# Design review: a nanobody against a Paenibacillus DUF5071 domain

Target, a DUF5071 domain-containing protein from Paenibacillus: MNLRGYLPKDKMDLEGVAHLKTLSSNELIPLIPDLIEWLQDINWPVASELSKLLMPMEDELIPHIKEIVNSNDSQWKYCILSNLVRNFTTRNKVRLKDELMRLSNNPNNEDIKEEIDNLAKEILNSMD

Starting nanobody (VHH): QVQLQESGGGLVQAGSSLRLACAATGSTSSIGNMGWYRQAPGKQRGMVAIIGRLGAKQYADSVKGRFTISRDNAKNTVYLQMNSLKPEDTATYYCHARGYDLGGSSGSAYEYWGQGTQVTVSS

Backbone model:
């Protein structure tokens, strides 16, 4: 089923996000790679609503999150960690433990500027 | 402003392999996700595989373990390696790319499609 017409057209397209809420999890899964592109900046109007939409799909998000947190895009990391991973189950936080420890212990300068190290430590502490 | 050109389709027997390629030209620096979709006669176009610019991959359940998507950034080309082909894989395969103009005030996204390449798998 081709559901690409449901994808947000721009970072302001809250009506598009409302349309996505009518889709089932099975219908959303093939859209996940495109939906997470809208989480590159926590300040984009669509980012908060899309994060809420994606929260039930923790398992499907993990592979994409691993690639993002291993990248050099600290704003994307911040949005993903703050809006999604922080709210994950402990089981799924544990699946990201190696990545969280690296971000906490070996942040680059842009990660420190965006407080990625502090956020990773917060998430690690929540696992205990 | 992105053009996509598929190649590598054909007629093969079940159990065979094919490798599709899709070359992107034009404003390729704006491309985020690329992928492959397919459409059999009388069916809706469906996702086969998507690869992100960071390398994350996602597959339709029906092709997992048989198909592999890869991306060569130097050639702006995405590939689909199709192994253990089945008659139900018969379809027109379309290359797809989603481009972004995120530096602008609106932060818009755009869809690009190739013309399609036919894959036919006989029993």
């Amino acid at each position: 089923m081709n559901l690409r017409g449901y994808l947000p057209k721009d970072k302001m397209d809250l009506e598009g996000v409302a349309h996505l809420k009518t889709l089932s999890s099975n219908e959303l899964i093939p859209l996940i790679p495109d939906l997470i592109e809208w989480l590159q900046d926590i300040n984009w109007p669509v980012a908060s609503e899309l994060s809420k939409l994606l929260m039930p799909m923790e398992d499907e998000l993990i592979p994409h999150i691993k690639e993002i947190v291993n990248s050099n895009d600290s704003q994307w990391k911040y949005c993903i960690l703050s809006n999604l991973v922080r709210n994950f189950t402990t089981r799924n936080k544990v699946r990201l433990k190696d990545e969280l420890m690296r971000l906490s212990n070996n942040p680059n300068n842009e990660d420190i500027k965006e407080e990625i190290d502090n956020l990773a430590k917060e998430i690690l502490n929540s696992m205990d | 402003q992105v053009q996509l050109q598929e190649s590598g389709g054909g007629l093969v027997q079940a159990g065979s392999s094919l490798r599709l390629a899709c070359a992107a030209t034009g404003s390729t620096s704006s491309i985020g996700n690329m992928g492959w979709y397919r459409q059999a006669p009388g069916k809706q176009r469906g996702m086969v595989a998507i690869i992100g610019r960071l390398g994350a991959k996602q597959y339709a359940d029906s092709v997992k373990g048989r198909f592999t998507i890869s991306r060569d950034n130097a050639k702006n080309t995405v590939y689909l390696q199709m192994n253990s082909l089945k008659p139900e894989d018969t379809a027109t395969y379309y290359c797809h790319a989603r481009g972004y103009d995120l530096g602008g005030s609106s932060g818009s996204a755009y869809e690009y499609w190739g013309q399609g390449t036919q894959v036919t798998v006989s029993s």

The site combines helical target residues, including R4, P33, D34, E37, W38, H64 and E67, with loop residues such as L7, K9 to M12, and W44. All three CDRs and part of the binder's framework meet it. Numbering is sequential along each chain, not an antibody scheme.

Every structure and binding effect here is a model prediction, not an experimental finding. Each variant is built on and compared with the incumbent, the best design so far.

## 1. R98I and Y100I

With the starting design as the baseline, R98I and Y100I sharply lower predicted affinity. In CDR3, R98 lies against target L7 and D34 and hydrogen-bonds to the P8 backbone, despite sitting near the like-charged R4. Binder Y100 rests on target E37 and W38. The variant yields no reliable pose, so neither isoleucine's contacts can be read.

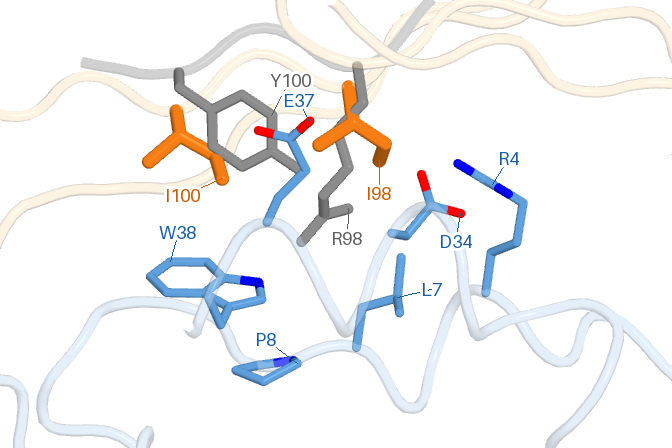
R98I and Y100I near target R4, L7, D34, E37 and W38, with old side chains gray, new ones orange and target residues blue. In every panel, a dashed line is a polar contact in that particular model; the discussion ignores those that don't recur across predictions.

## 2. R53Y and A109K

Carrying R53Y and A109K, the binder is greatly impaired in predicted binding. Tyrosine cannot keep CDR2 R53's salt bridge to target E37. In CDR3, lysine replaces a small residue nestled against target W38 and backbone-bonded to K9. Lost charge pairing or crowding could be responsible, but the complex is too uncertain to tell.

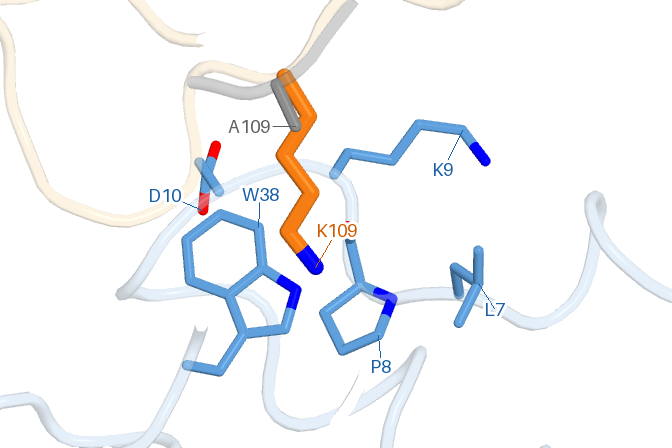
A109K, laid onto the earlier design's pose, near target K9, D10 and W38.

## 3. R98D

The R98D variant is predicted to be a far worse binder than the incumbent. Aspartate removes the like-charge pairing with target R4 but would bring a negative charge near target D34, possibly trading one repulsion for another. No dependable pose emerges.

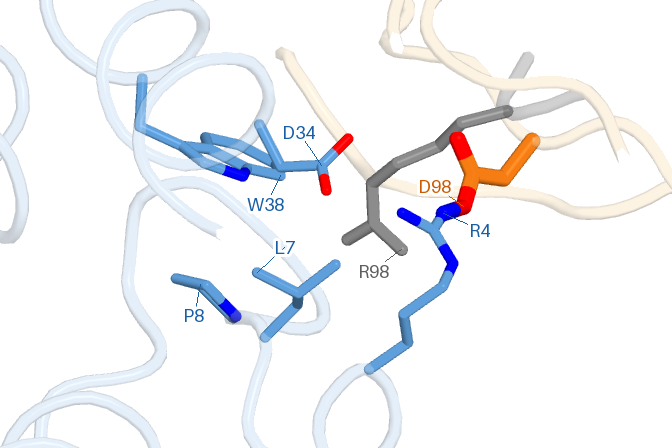
R98D among target R4, L7, P8 and D34.

## 4. R98I

What R98I alone does to predicted binding is reduce it severely. Isoleucine cannot supply arginine's hydrogen bond to the target P8 backbone, though without a credible pose the cause stays open. In this background, the loss does not require Y100I.

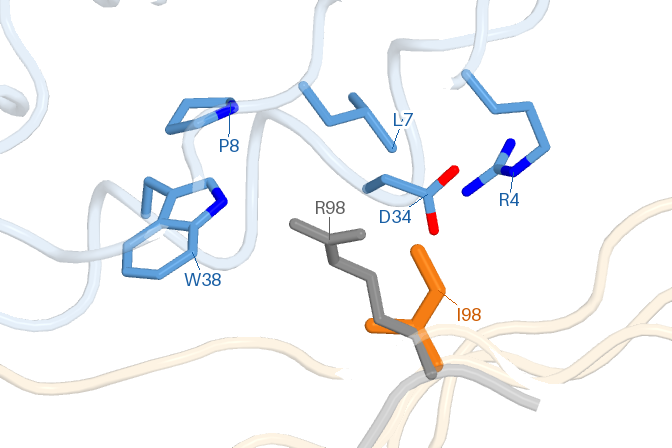
R98I beside target R4, L7, P8 and D34.

## 5. R53W, A56Y and L102M

Carrying R53W, A56Y and L102M, the binder forms a much weaker modelled interaction than the incumbent. Tryptophan forfeits the salt bridge to target E37, tyrosine adds bulk where CDR2 meets target H64 and E67, and methionine alters CDR3's contact with target W44. The binder cannot be placed reliably, and the effects cannot be separated.

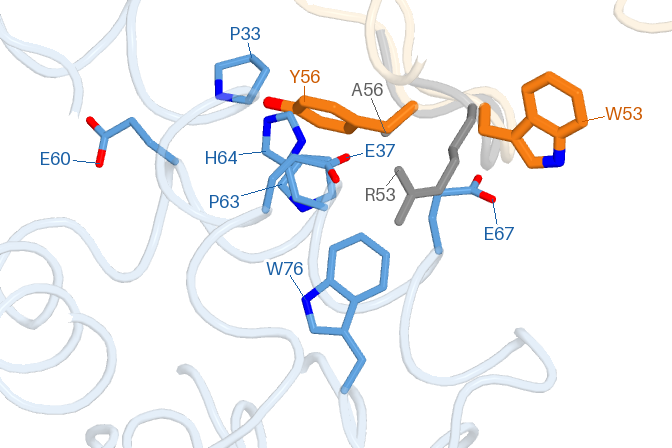
A56Y and R53W, laid onto the earlier design's pose, near target E37, H64, E67 and W76.

## 6. S106G

Carrying S106G, the binder is predicted to bind worse than the incumbent. CDR3 S106 forms a backbone-to-backbone hydrogen bond with target K11, whereas glycine only grazes D10 and K11. Its flexibility plausibly loosens the pairing. A new bond from framework Q44 to the target M1 backbone does not compensate.

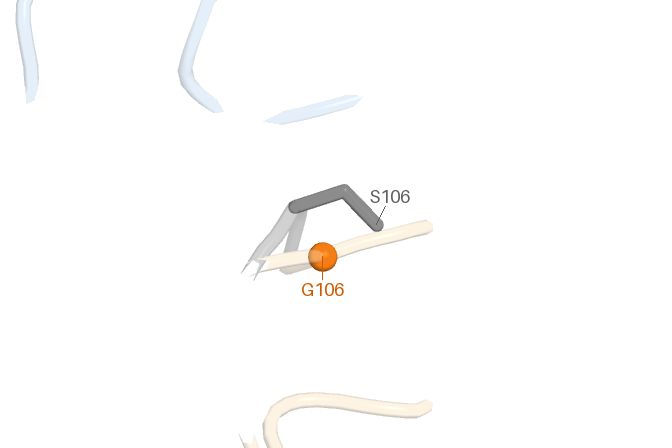
S106G, with no target residue close enough to be drawn.

## 7. H96E, L102W and G107Y

Against the incumbent, H96E, L102W and G107Y lower predicted affinity considerably. These CDR3 changes look attractive locally: E96 gains a salt bridge to target R4, W102 reaches target W38 as well as W44, and Y107 lies against target K11 and W44. However, position 107 loses its backbone bond to target K11. That loss or aromatic crowding may contribute, but no substitution is isolated.

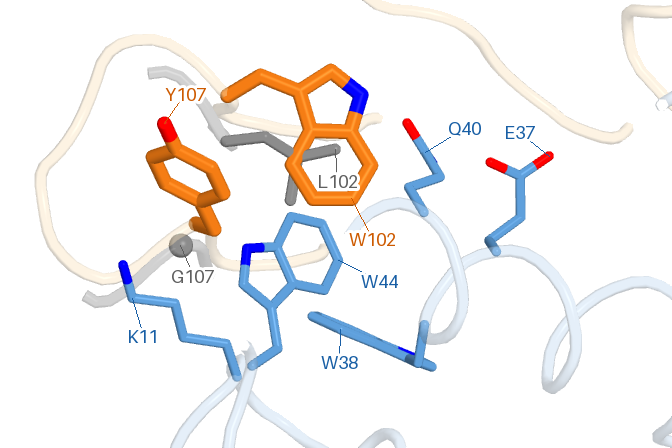
L102W and G107Y near target K11, W38 and W44.

## 8. S105A and E111R

With S105A and E111R, the binder is heavily impaired in predicted binding, and its placement becomes uncertain. CDR3 S105 only brushes target K11, while E111 forms a salt bridge with target R4. Turning that attraction into repulsion is the likelier cause, though untested alone.

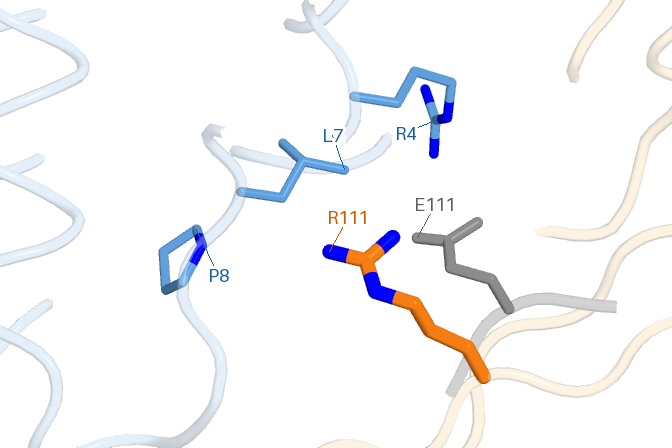
E111R near target R4, L7 and P8.

## 9. Q58T, S106L and Y110S

The variant with Q58T, S106L and Y110S is a better predicted binder and becomes the incumbent. In CDR2, T58 keeps the hydrogen bond to target H64 but gives up glutamine's contacts with I29 and P33. In CDR3, L106 preserves the backbone bond to target K11 and adds contact with D10, while position 110 has no lasting contact before or after. Framework Q44 again bonds to the target M1 backbone. Leucine may steady the loop pairing, but the credit belongs to the set.

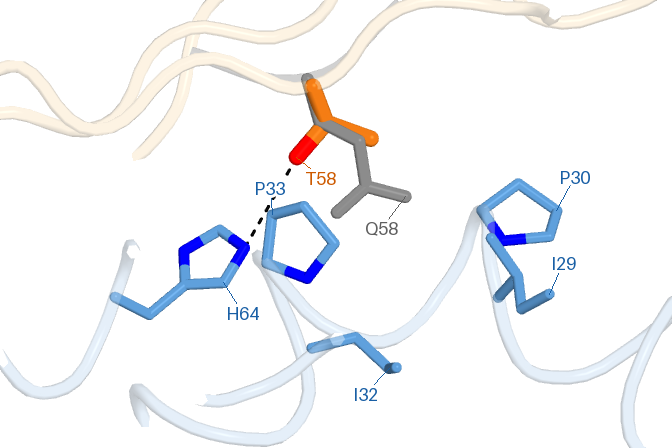
Q58T near target I29, P33 and H64.

## 10. N33S

What N33S does to predicted binding is improve it, and the substitution is carried forward. In CDR1, serine keeps asparagine's hydrogen bond to target D34 but drops its contacts with target P33. Binder Q44, R53 and A56 also lose contact with target M1, W76 and E67, respectively. A smaller polar group may fit better here, though the contacts alone do not explain the gain.

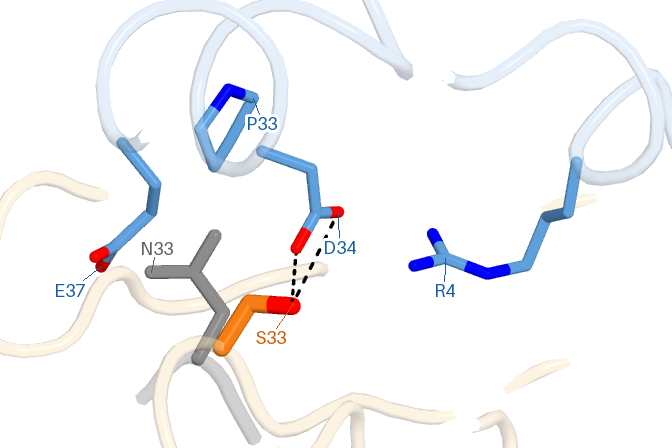
N33S beside target P33 and D34.

## 11. G32Y, R53N and G104A

Carrying G32Y, R53N and G104A, the binder forms a far weaker predicted interaction, with no trustworthy pose. Tyrosine adds a ring where CDR1 skims target E37, and asparagine removes the salt bridge to that residue. Alanine restricts a CDR3 glycine whose backbone bonds to target K11. Any of these could matter.

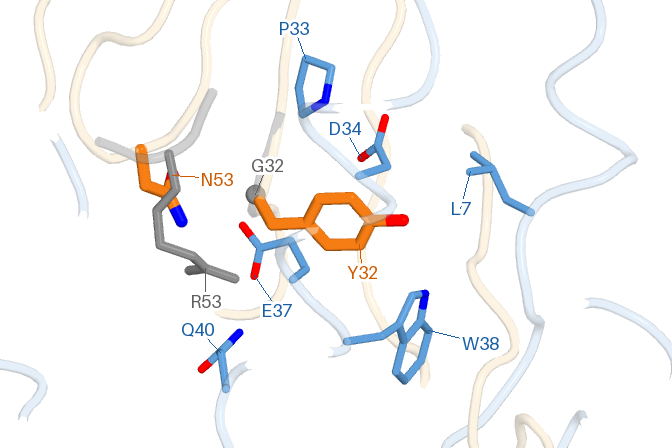
R53N and G32Y, laid onto the earlier design's pose, near target D34, E37 and Q40.

## 12. I50P, L54K and L102F

With I50P, L54K and L102F, the binder is expected to bind much worse than the incumbent. In CDR2, P50 keeps target P30 but loses P33, and K54 keeps target E67 but loses the hydrophobic I68 and W76. In CDR3, F102 extends to target E37 and Q40, while G107 loses its backbone bond to target K11. Poorer CDR2 packing is a plausible contributor.

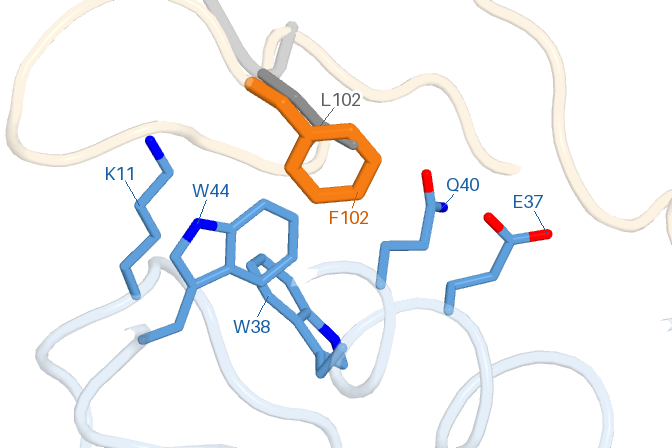
L102F among target K11, E37, W38, Q40 and W44.

## 13. R98I and Y100I

With the current incumbent as the baseline, R98I and Y100I raise predicted affinity, and both are kept. I98 retains contact with target L7 and D34, shedding the P8 bond and the repulsion from R4. I100 lies against target D34 and E37, giving up tyrosine's D34 hydrogen bond and W38 contact.

The interface also shifts. Binder Y37 and H96 lose their bonds to target R4, Y37 meets target L3, R53 regains target W76, and S33 adds a backbone bond to target D34.

This same pair is strongly unfavorable in variant 1. The intervening N33S, Q58T, S106L and Y110S may support a pose in which relief of charge repulsion pays off.

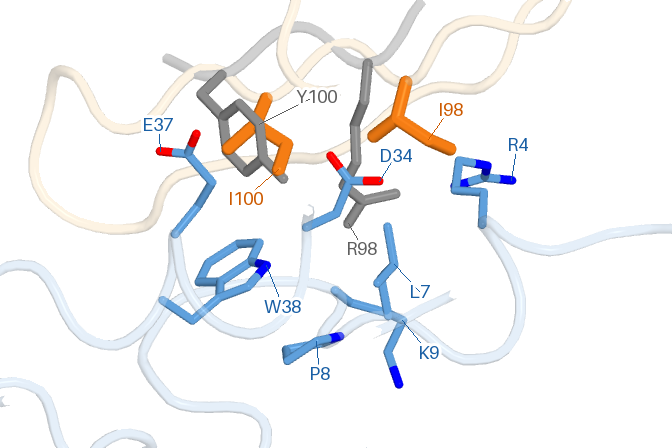
R98I and Y100I near target R4, L7, D34 and E37.

## 14. L54P, S105Y and E111Q

Carrying L54P, S105Y and E111Q, the binder is severely impaired in predicted binding. P54 loses target I68, and Y105 only grazes target K11 and M12. Binder E111 lies along target N2 to R4, bonding to the L3 and R4 backbone, whereas glutamine retains only R4. Binder S33, Y37 and H96 gain bonds to target R4, but contacts with M1, L3 and P63 are lost. The cost cannot be assigned to one substitution.

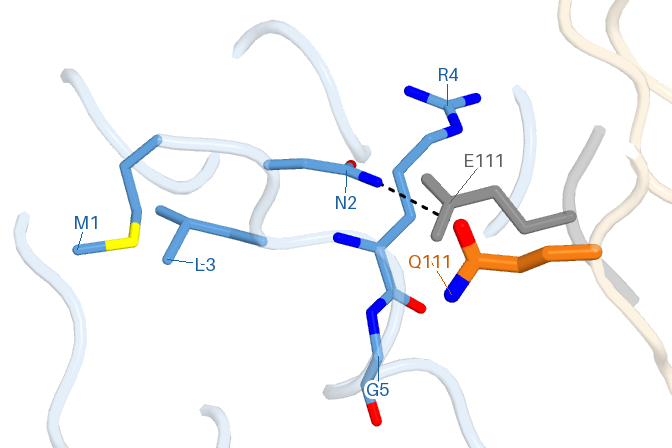
E111Q beside target N2, L3 and R4.

## 15. G55P

The G55P variant is a far worse predicted binder than the incumbent. Both residues make only glancing contact with target E67, so contacts do not explain the result. Proline may forbid a backbone shape that CDR2 needs.

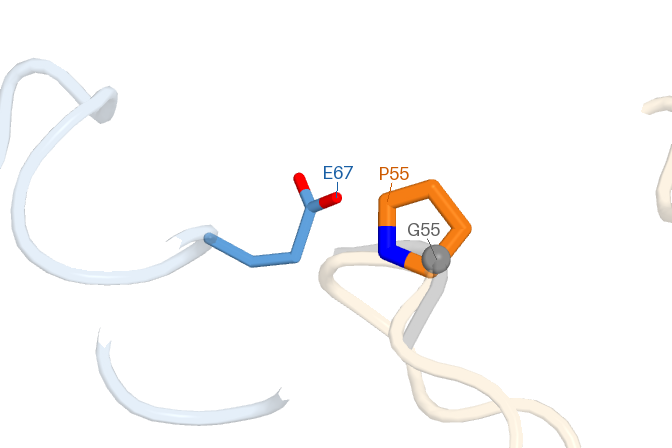
G55P near target E67.

## 16. E111F

What E111F does to predicted binding is reduce it greatly. Phenylalanine touches target L3 and L7 but loses the hydrogen bonds to the L3 and R4 backbone, and framework W113 loses target M1. Hydrophobic contact apparently cannot replace glutamate's polar hold on the target's N-terminus.

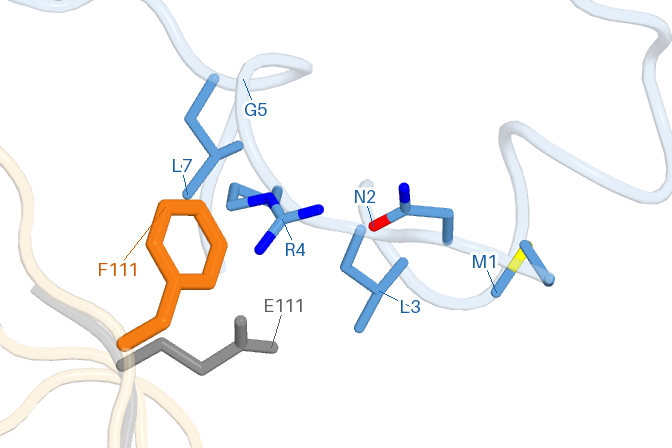
E111F near target L3, R4 and L7.

## 17. S33A

Carrying S33A, the binder forms a much weaker predicted interaction than the incumbent. Alanine touches target P33 but loses serine's side-chain and backbone bonds to D34. Binder L102 and W113 also lose target E37 and M1, respectively. Since alanine is also small, serine's value probably depends on its hydroxyl.

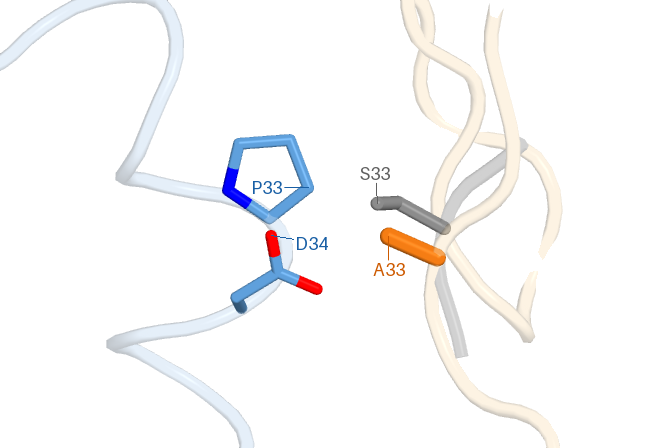
S33A beside target P33 and D34.

## What this target wants

The best design is variant 13, carrying N33S, Q58T, R98I, Y100I, S106L and Y110S. It has a confidently modelled interface and is predicted to bind far better than the start.

Final sequence: QVQLQESGGGLVQAGSSLRLACAATGSTSSIGSMGWYRQAPGKQRGMVAIIGRLGAKTYADSVKGRFTISRDNAKNTVYLQMNSLKPEDTATYYCHAIGIDLGGSLGSASEYWGQGTQVTVSS

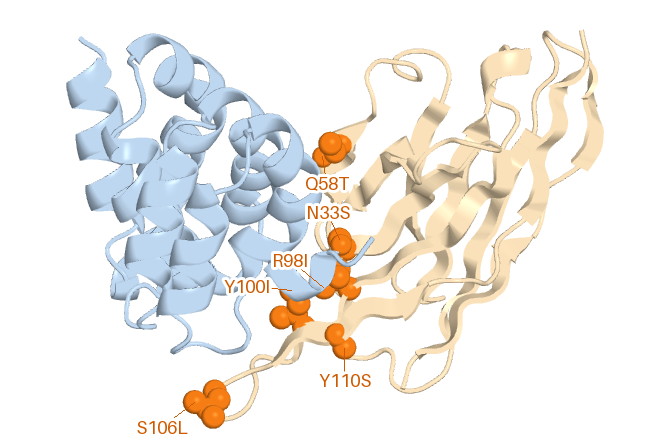
The final complex, with the target pale blue, the binder pale orange and side chains that differ from the start as orange spheres.

Single substitutions give the clearest evidence. The predictions favor serine at binder position 33 for target D34, glutamate over phenylalanine at 111 for the target L3 and R4 backbone, and glycine over proline at 55. They disfavor glycine at 106, where leucine preserves backbone pairing with target K11.

Grouped substitutions give softer guidance. The predictions favor keeping binder R53 for target E37 and aliphatic side chains at 50, 54 and 102, facing target P30/P33, I68/W76 and W38/W44, respectively. Isoleucines at 98 and 100 suit the surface around target L7, D34 and E37, but only in the later background.

The predictions argue against disturbing the backbone bonds to target K11, putting proline in CDR2, or adding aromatic bulk merely to gain contacts. They also reward retesting a rejected substitution once the rest of the binder has changed.